Target, a putative pterin-4-alpha-carbinolamine dehydratase from Rhodospirillum rubrum: MTDRLDDPALDRQLADHPDWTITSARTALTRSFGFKDFSEAFGFMARVALEAQAQDHHPDWSNSYNRVDITLSTHDSGGLSAKDFALAKAIDRIVG

Starting minibinder: MSLEEKEEIVMKAFDEVTEALDNGASKEEIIEALSKFAKLLKEQGLKALFKYFKNFLRFIAEEGGIDEEELKARFEYEEKQ

Here is the predicted structure of the unmutated complex.
Amino acid sequence: MTDRLDDPALDRQLADHPDWTITSARTALTRSFGFKDFSEAFGFMARVALEAQAQDHHPDWSNSYNRVDITLSTHDSGGLSAKDFALAKAIDRIVG
Amino acid sequence: MSLEEKEEIVMKAFDEVTEALDNGASKEEIIEALSKFAKLLKEQGLKALFKYFKNFLRFIAEEGGIDEEELKARFEYEEKQ
């Protein structure tokens, strides 16, 4: 069970993760990625999948050709938790 | 096995598939590299990636001039193991 972050905590975390967009309900983080081709998009997804497994926290995502859309949330918390930002940090590192 | 070690072996197998395509390898060589990668995905339990594995097969078929339905049939059996 992971605790939902309150609004002040969310604001502090968002300041450290400027490439991610919070949803209007403040229950999820989103980011879209465009790659040169499908091969690069799929390689990125493989690296993210390995990280998600290591953190035991998984994105909700989709892929279409060279595009990957990622949504992070913590369903058990009813919104966003520290786990979402930990995974966002790892994804930011992977994409560079 | 550490995350770094898992990433190295998975991504090396992935790169071998894409390099085989780029180098114009035979259909059999491409399928062999793809089989190694698919086996690693299964062994590592990368379930979220399996949802998109058919997209990868389509990419391989298009780039390698291989029949997409043949690839899907071959790797559908592999997934069930």

The site is a largely hydrophobic helical face running from target F38 to A54, with the charged R47 and E51 along it and strand residues W61 and N63 and loop residue Y65 alongside. All structures and binding changes here are computed, not measured. Replacements are always in the binder, and each variant is compared with the parent sequence, the best design up to that point.

## Positions 3 and 53

What follows from L to K at position 3 and F to N at position 53? L3, in helix 1, touches target L50, E51 and A54, while F53, in helix 3, has no lasting target contact.

The variant ranks far worse. K3 forms a salt bridge with target E51 but gives up the hydrophobic contacts, probably a poor trade. Losing the ring at position 53 may also unsettle the binder itself.

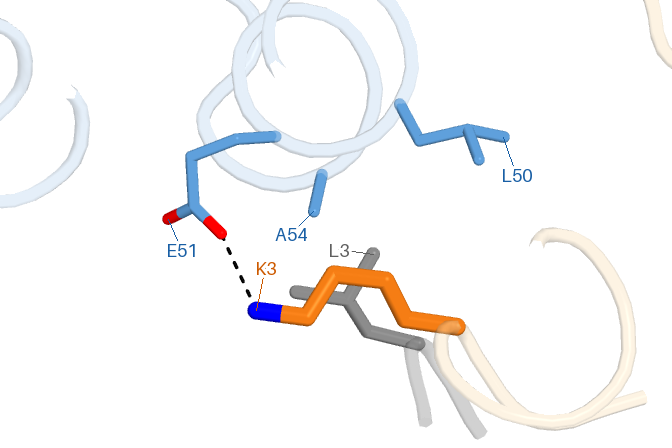
L to K at position 3 near target L50, E51 and A54, with the old side chain gray, the new one orange and target residues blue. Throughout, dashed lines are the polar contacts of just the one model drawn; the description keeps to bonds found in a majority of the models.

## Positions 44 and 56

How does Q to E at position 44 fare with F to I at position 56? Q44, in helix 2, makes a backbone hydrogen bond to target Q53, and F56 lies against target F38 and F42.

The pair is predicted to weaken binding sharply. Both new residues keep those partners, though binder F14 loses target G43 and binder F59 loses target S39. These small shifts hardly explain the drop.

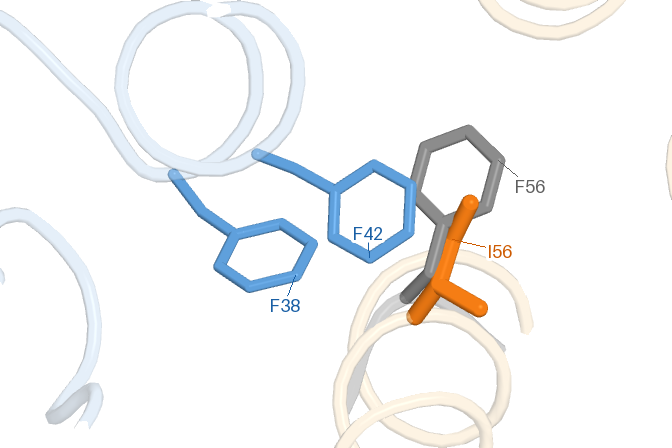
F to I at position 56, with target F38 and F42.

## Positions 7 and 14

What about E to F at position 7 and F to Y at position 14, both in helix 1? E7 touches target L50 and forms a salt bridge with R47; F14 meets target S39, F42 and G43.

This is predicted to improve binding, and the variant becomes the parent sequence. F7 covers target G43, A46 and R47, Y14 hydrogen-bonds to target S39, and binder E4 takes over the salt bridge. Small glycine and alanine residues plausibly leave room for a ring, though either replacement could account for the gain.

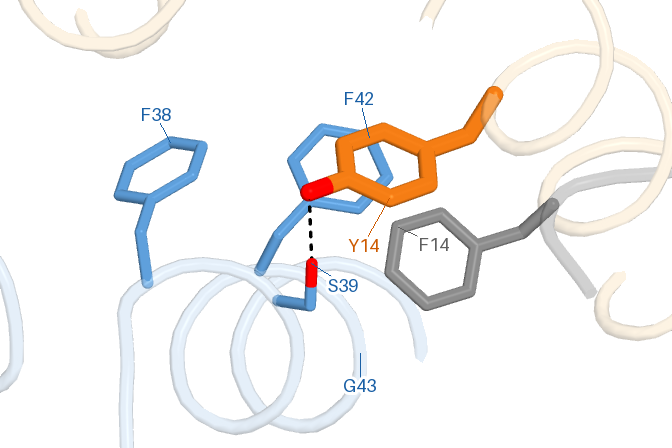
F to Y at position 14, with target F38, S39, F42 and G43.

## Positions 21 and 46

Do L to A at position 21 and L to V at position 46 matter? L21 lies outside the interface, while L46, in a loop, touches target A49 and L50.

They are predicted to be harmless, but bring no clear gain and are not kept. V46 reaches the same residues, so a smaller hydrophobic side chain apparently suffices.

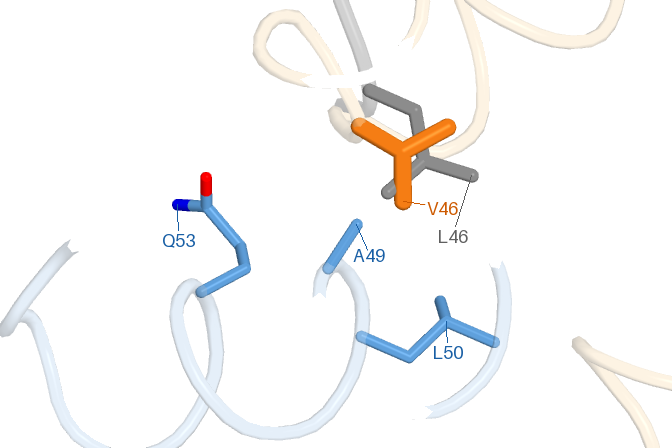
L to V at position 46, with target A49, L50 and Q53.

## Positions 52 and 56

What happens with Y to V at position 52 and F to E at position 56? In helix 3, Y52 touches and hydrogen-bonds to target W61, and F56 touches target F38.

The variant ranks better and becomes the parent sequence. V52 sits among target F38, M45 and W61, while E56 still meets F38. Binder A48 gains target W61, and binder L49 gains target F42 and M45. Compact valine may let the helix settle closer, though its effect is not isolated.

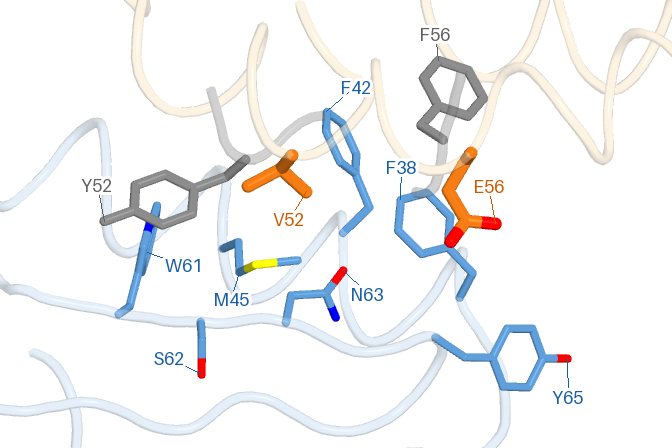
Y to V at position 52 and F to E at position 56, with target F38, F42, M45, W61, N63 and Y65.

## Positions 44 and 56 again

How do Q to M at position 44 and E to Y at position 56 compare? Q44 hydrogen-bonds through its backbone to target Q53, and E56 touches target F38.

The combination is predicted to strengthen binding, and both replacements enter the parent sequence. M44 keeps the backbone bond, while Y56 reaches target Y65 as well as F38. The added aromatic contact is a likely contributor, though methionine may help too.

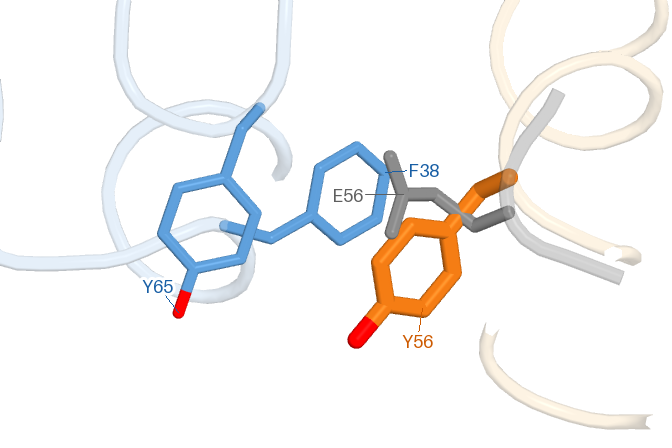
E to Y at position 56, with target F38 and Y65.

## Positions 48 and 53

What comes of A to E at position 48 and F to I at position 53? A48 touches target W61, and F53 now rests against target F38 and F42.

They are predicted to impair binding. Both keep their partners, so the cause is unclear. A charge may sit poorly against tryptophan, or isoleucine may fit the aromatic patch less well.

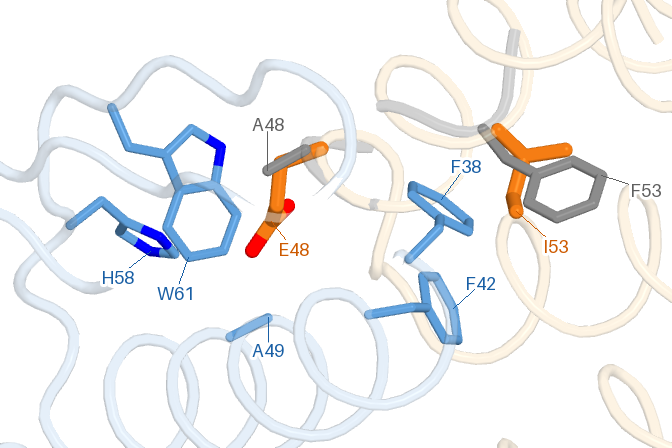
F to I at position 53 and A to E at position 48, with target F38, F42 and W61.

## Positions 14 and 48

What if Y to S at position 14 accompanies A to F at position 48? Y14 touches target F38, S39 and F42 and hydrogen-bonds to S39; A48 adjoins target W61.

This is predicted to be very harmful. F48 reaches target H58 and W61, and binder N55 gains hydrogen bonds to target N63, but S14 loses touch with the target. Serine offers a hydroxyl, yet probably lacks the reach and surface of tyrosine.

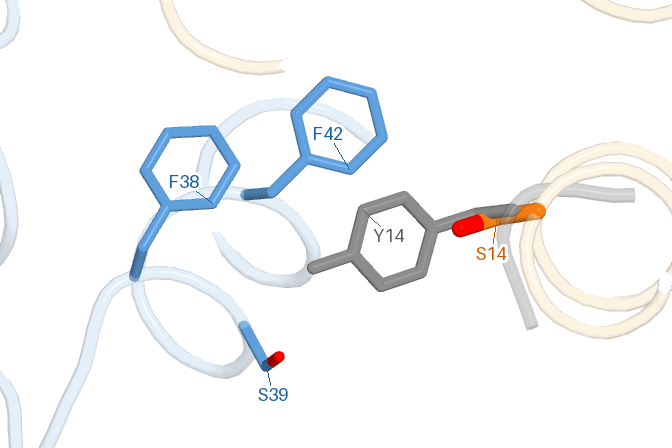
Y to S at position 14, with target F38, S39 and F42.

## Positions 7 and 56

What is the effect of F to K at position 7 with Y to F at position 56? F7 covers target G43, A46 and R47, and Y56 touches target F38 and Y65.

Predicted binding weakens greatly. K7 turns toward target L50 and forms a salt bridge with E51, binder E4 loses target R47, and F56 misses target Y65. The new ion pair seems unable to make up for these losses.

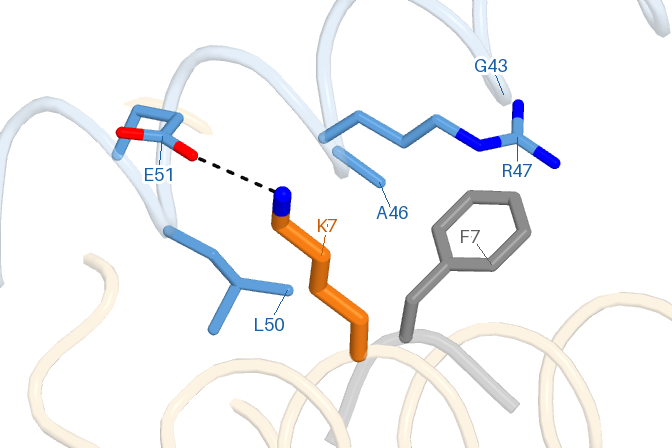
F to K at position 7, with target G43, A46, R47, L50 and E51.

## Positions 7 and 46

How about F to Y at position 7 and L to M at position 46? F7 lies over target G43, A46 and R47; L46 meets target A49 and L50.

The variant ranks about the same, and the parent sequence stays. Y7 occupies the same patch, suggesting that either ring serves. M46 touches target L50 and Q53, while binder G45 loses its backbone bond to Q53.

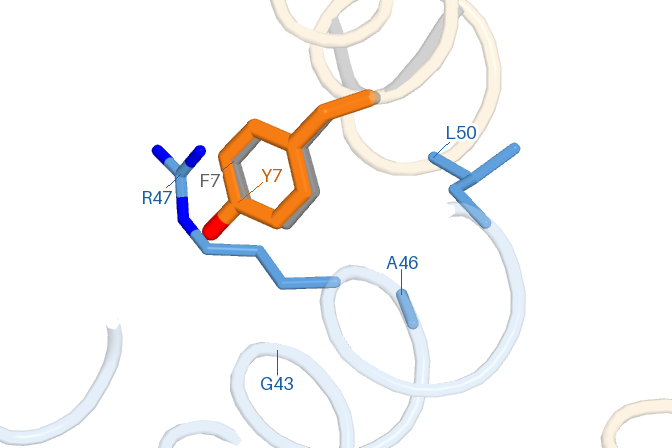
F to Y at position 7, with target G43, A46, R47 and L50.

## Positions 6 and 7

Where do K to R at position 6 and F to V at position 7 lead? K6 touches target L50, and F7 spans target G43, A46 and R47.

They are predicted to impair binding severely. R6 only grazes target L50 and Q53, and V7 meets just L50, probably being too short for the ring's patch. Helix 3 also loses contacts with target F38 and Y65.

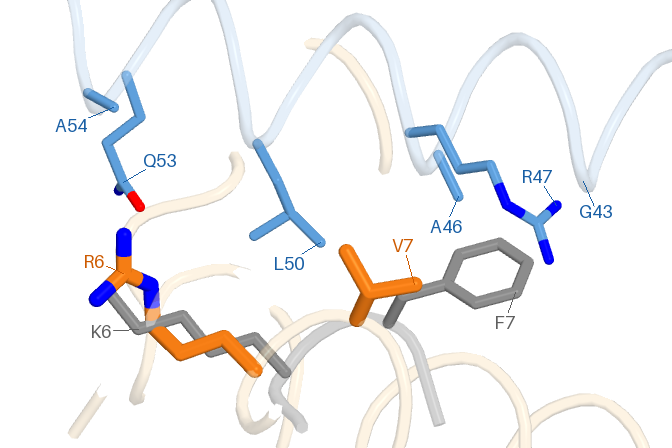
F to V at position 7 and K to R at position 6, with target G43, A46, R47, L50 and Q53.

## Positions 4 and 46

What results from E to V at position 4 and L to Y at position 46? E4 forms the salt bridge with target R47, and L46 touches target A49 and L50.

The variant ranks far worse, and its placement on the target is too uncertain to read contacts from. Valine cannot form a salt bridge and tyrosine may crowd the loop, but both explanations are conjecture.

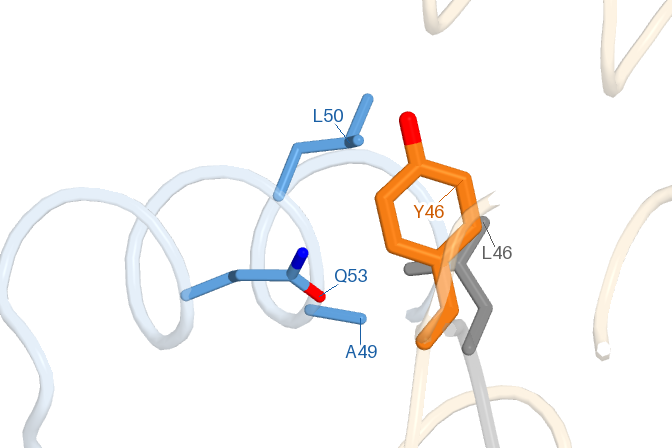
L to Y at position 46, with target A49, L50 and Q53.

## Positions 3 and 7

How do L to M at position 3 and F to M at position 7 fare? L3 touches target L50, E51 and A54; F7 covers target G43, A46 and R47.

A large loss of binding is predicted. M3 loses target L50, M7 shifts onto it, and the salt bridge from binder E4 disappears. Hydrophobicity alone seems insufficient at position 7, where a flat ring may matter.

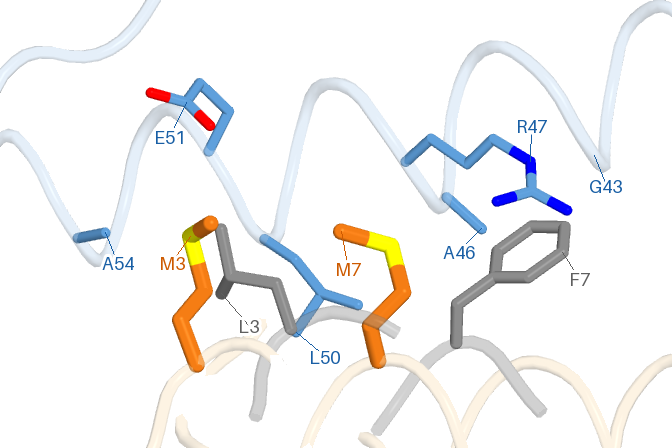
L to M at position 3 and F to M at position 7, with target G43, A46, R47, L50, E51 and A54.

## Positions 46 and 53

What does L to V at position 46 do alongside F to L at position 53? L46 adjoins target A49 and L50, and F53 meets target F38 and F42.

The pair is predicted to be very harmful. V46 keeps its partners, but L53 no longer engages the target. Since V46 was tolerated in an earlier parent sequence, the missing ring is the likelier cause.

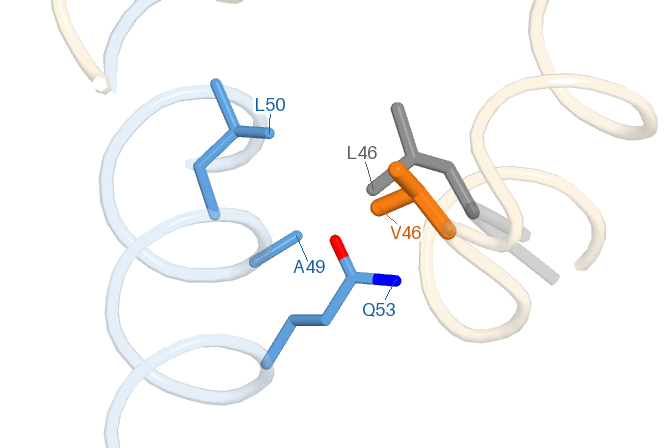
L to V at position 46, with target A49, L50 and Q53.

## Positions 7 and 14 again

What follows from F to Y at position 7 with Y to V at position 14? F7 covers target G43, A46 and R47, while Y14 touches target F38, S39 and F42 and hydrogen-bonds to S39.

The variant ranks much worse. Y7 slides from target G43 toward L50, and V14 retains only target F42. Y7 was tolerated before, which points to the loss of tyrosine's ring and hydroxyl at position 14.

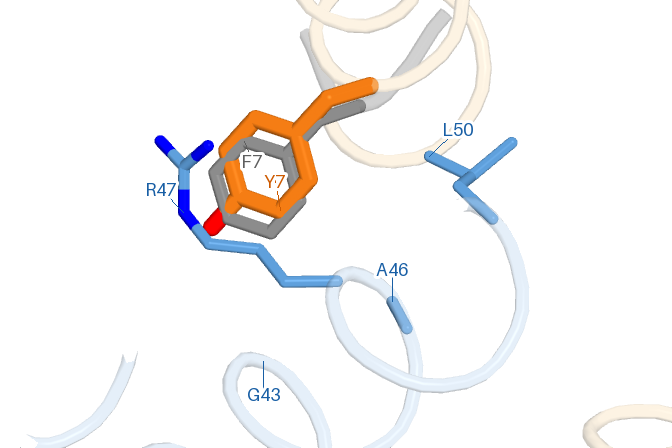
F to Y at position 7, with target G43, A46, R47 and L50.

## Positions 3 and 49

What happens with L to M at both position 3 and position 49? L3 touches target L50, E51 and A54, and L49 nestles among target F42, M45, A46, A49 and W61.

This is predicted to weaken binding. M49 keeps all its neighbors, but M3 loses target A54 and binder Y56 loses target Y65. Flexible methionine may fit less snugly than leucine at either position.

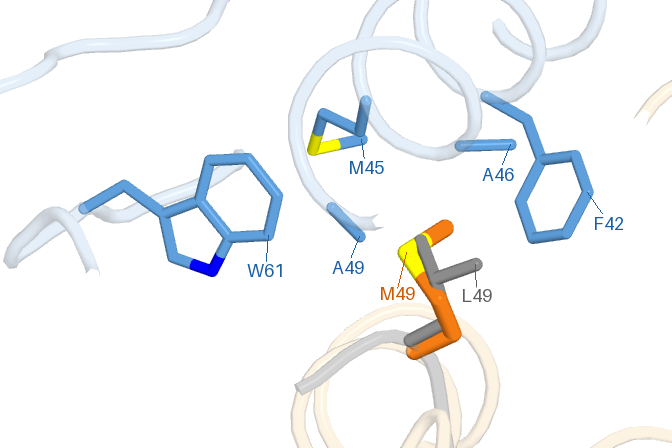
L to M at position 49, with target F42, M45, A46, A49 and W61.

## Positions 37 and 46

How do F to K at position 37 and L to E at position 46 perform? F37, in helix 2, touches target F42, and L46 touches target A49 and L50.

They are predicted to impair binding greatly. K37 leaves the interface, E46 meets target L50 and Q53, and hydrogen bonds from binder Y14 and M44 vanish. Charges probably suit these hydrophobic surroundings poorly.

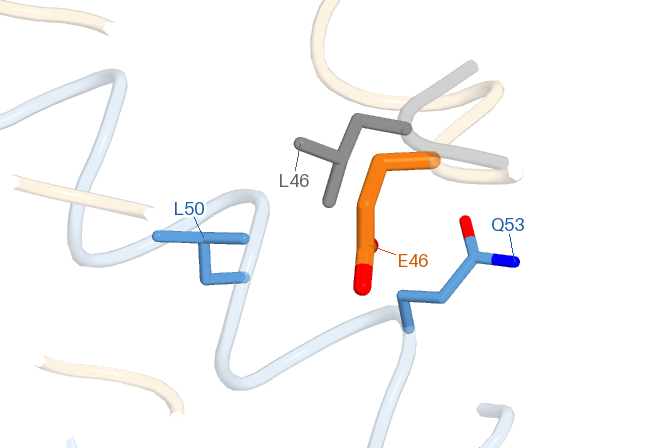
L to E at position 46, with target L50 and Q53 and the old binder laid onto the new pose.

## Positions 3 and 45

What about L to I at position 3 and G to D at position 45? L3 meets target L50, E51 and A54, while G45, in the loop, makes a backbone hydrogen bond to target Q53.

The variant ranks worse. D45 keeps the bond, but I3 misses target A54. Isoleucine may reach less well, or the loop may need glycine's flexibility.

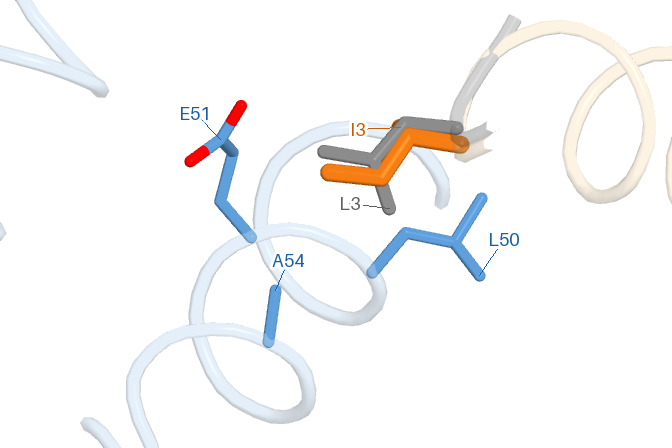
L to I at position 3, with target L50, E51 and A54.

## Positions 4 and 37

What comes of E to R at position 4 and F to G at position 37? E4 pairs with target R47, and F37 touches target F42.

The change is predicted to be very harmful. Neither new residue holds a target contact. Arginine likely repels target R47, while glycine removes a hydrophobic side chain and may destabilize helix 2.

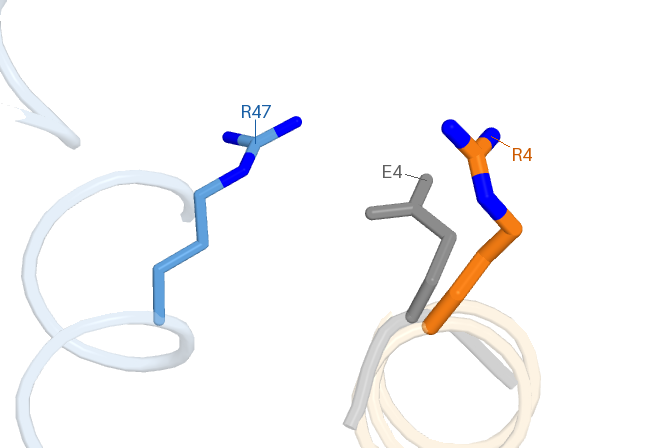
E to R at position 4, with target R47.

## What the predictions favor

The best design, which ranks far better than the start, is: MSLEEKFEIVMKAYDEVTEALDNGASKEEIIEALSKFAKLLKEMGLKALFKVFKNYLRFIAEEGGIDEEELKARFEYEEKQ

It carries E to F at position 7, F to Y at position 14, Q to M at position 44, Y to V at position 52 and F to Y at position 56.

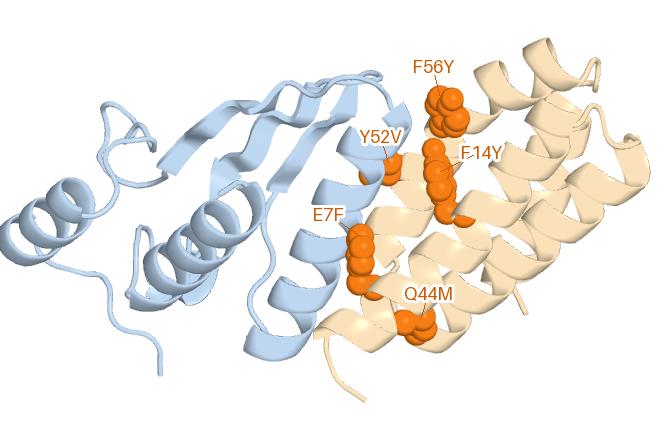
The final complex, target pale blue and binder pale orange, with side chains that differ from the start as orange spheres.

Because replacements came in pairs, single-position preferences are inferences. The predictions favor a ring, F or Y, at binder position 7 over target G43, A46 and R47. They favor aromatic residues around target F38 and F42: binder F37 and F53, Y14 with its hydrogen bond to target S39, and Y56 reaching target Y65.

Elsewhere, aliphatic side chains suit the binder: leucine at positions 3 and 49, compact A48 and V52 beside target W61, and L, V or M at position 46. Binder E4 complements target R47, and the backbone at positions 44 and 45 bonds to target Q53.

The changes to avoid are removing the rings at positions 7, 14, 37 and 53, losing the acid at position 4, putting a charge or a ring at position 46, and trading hydrophobic contact for a salt bridge to target E51.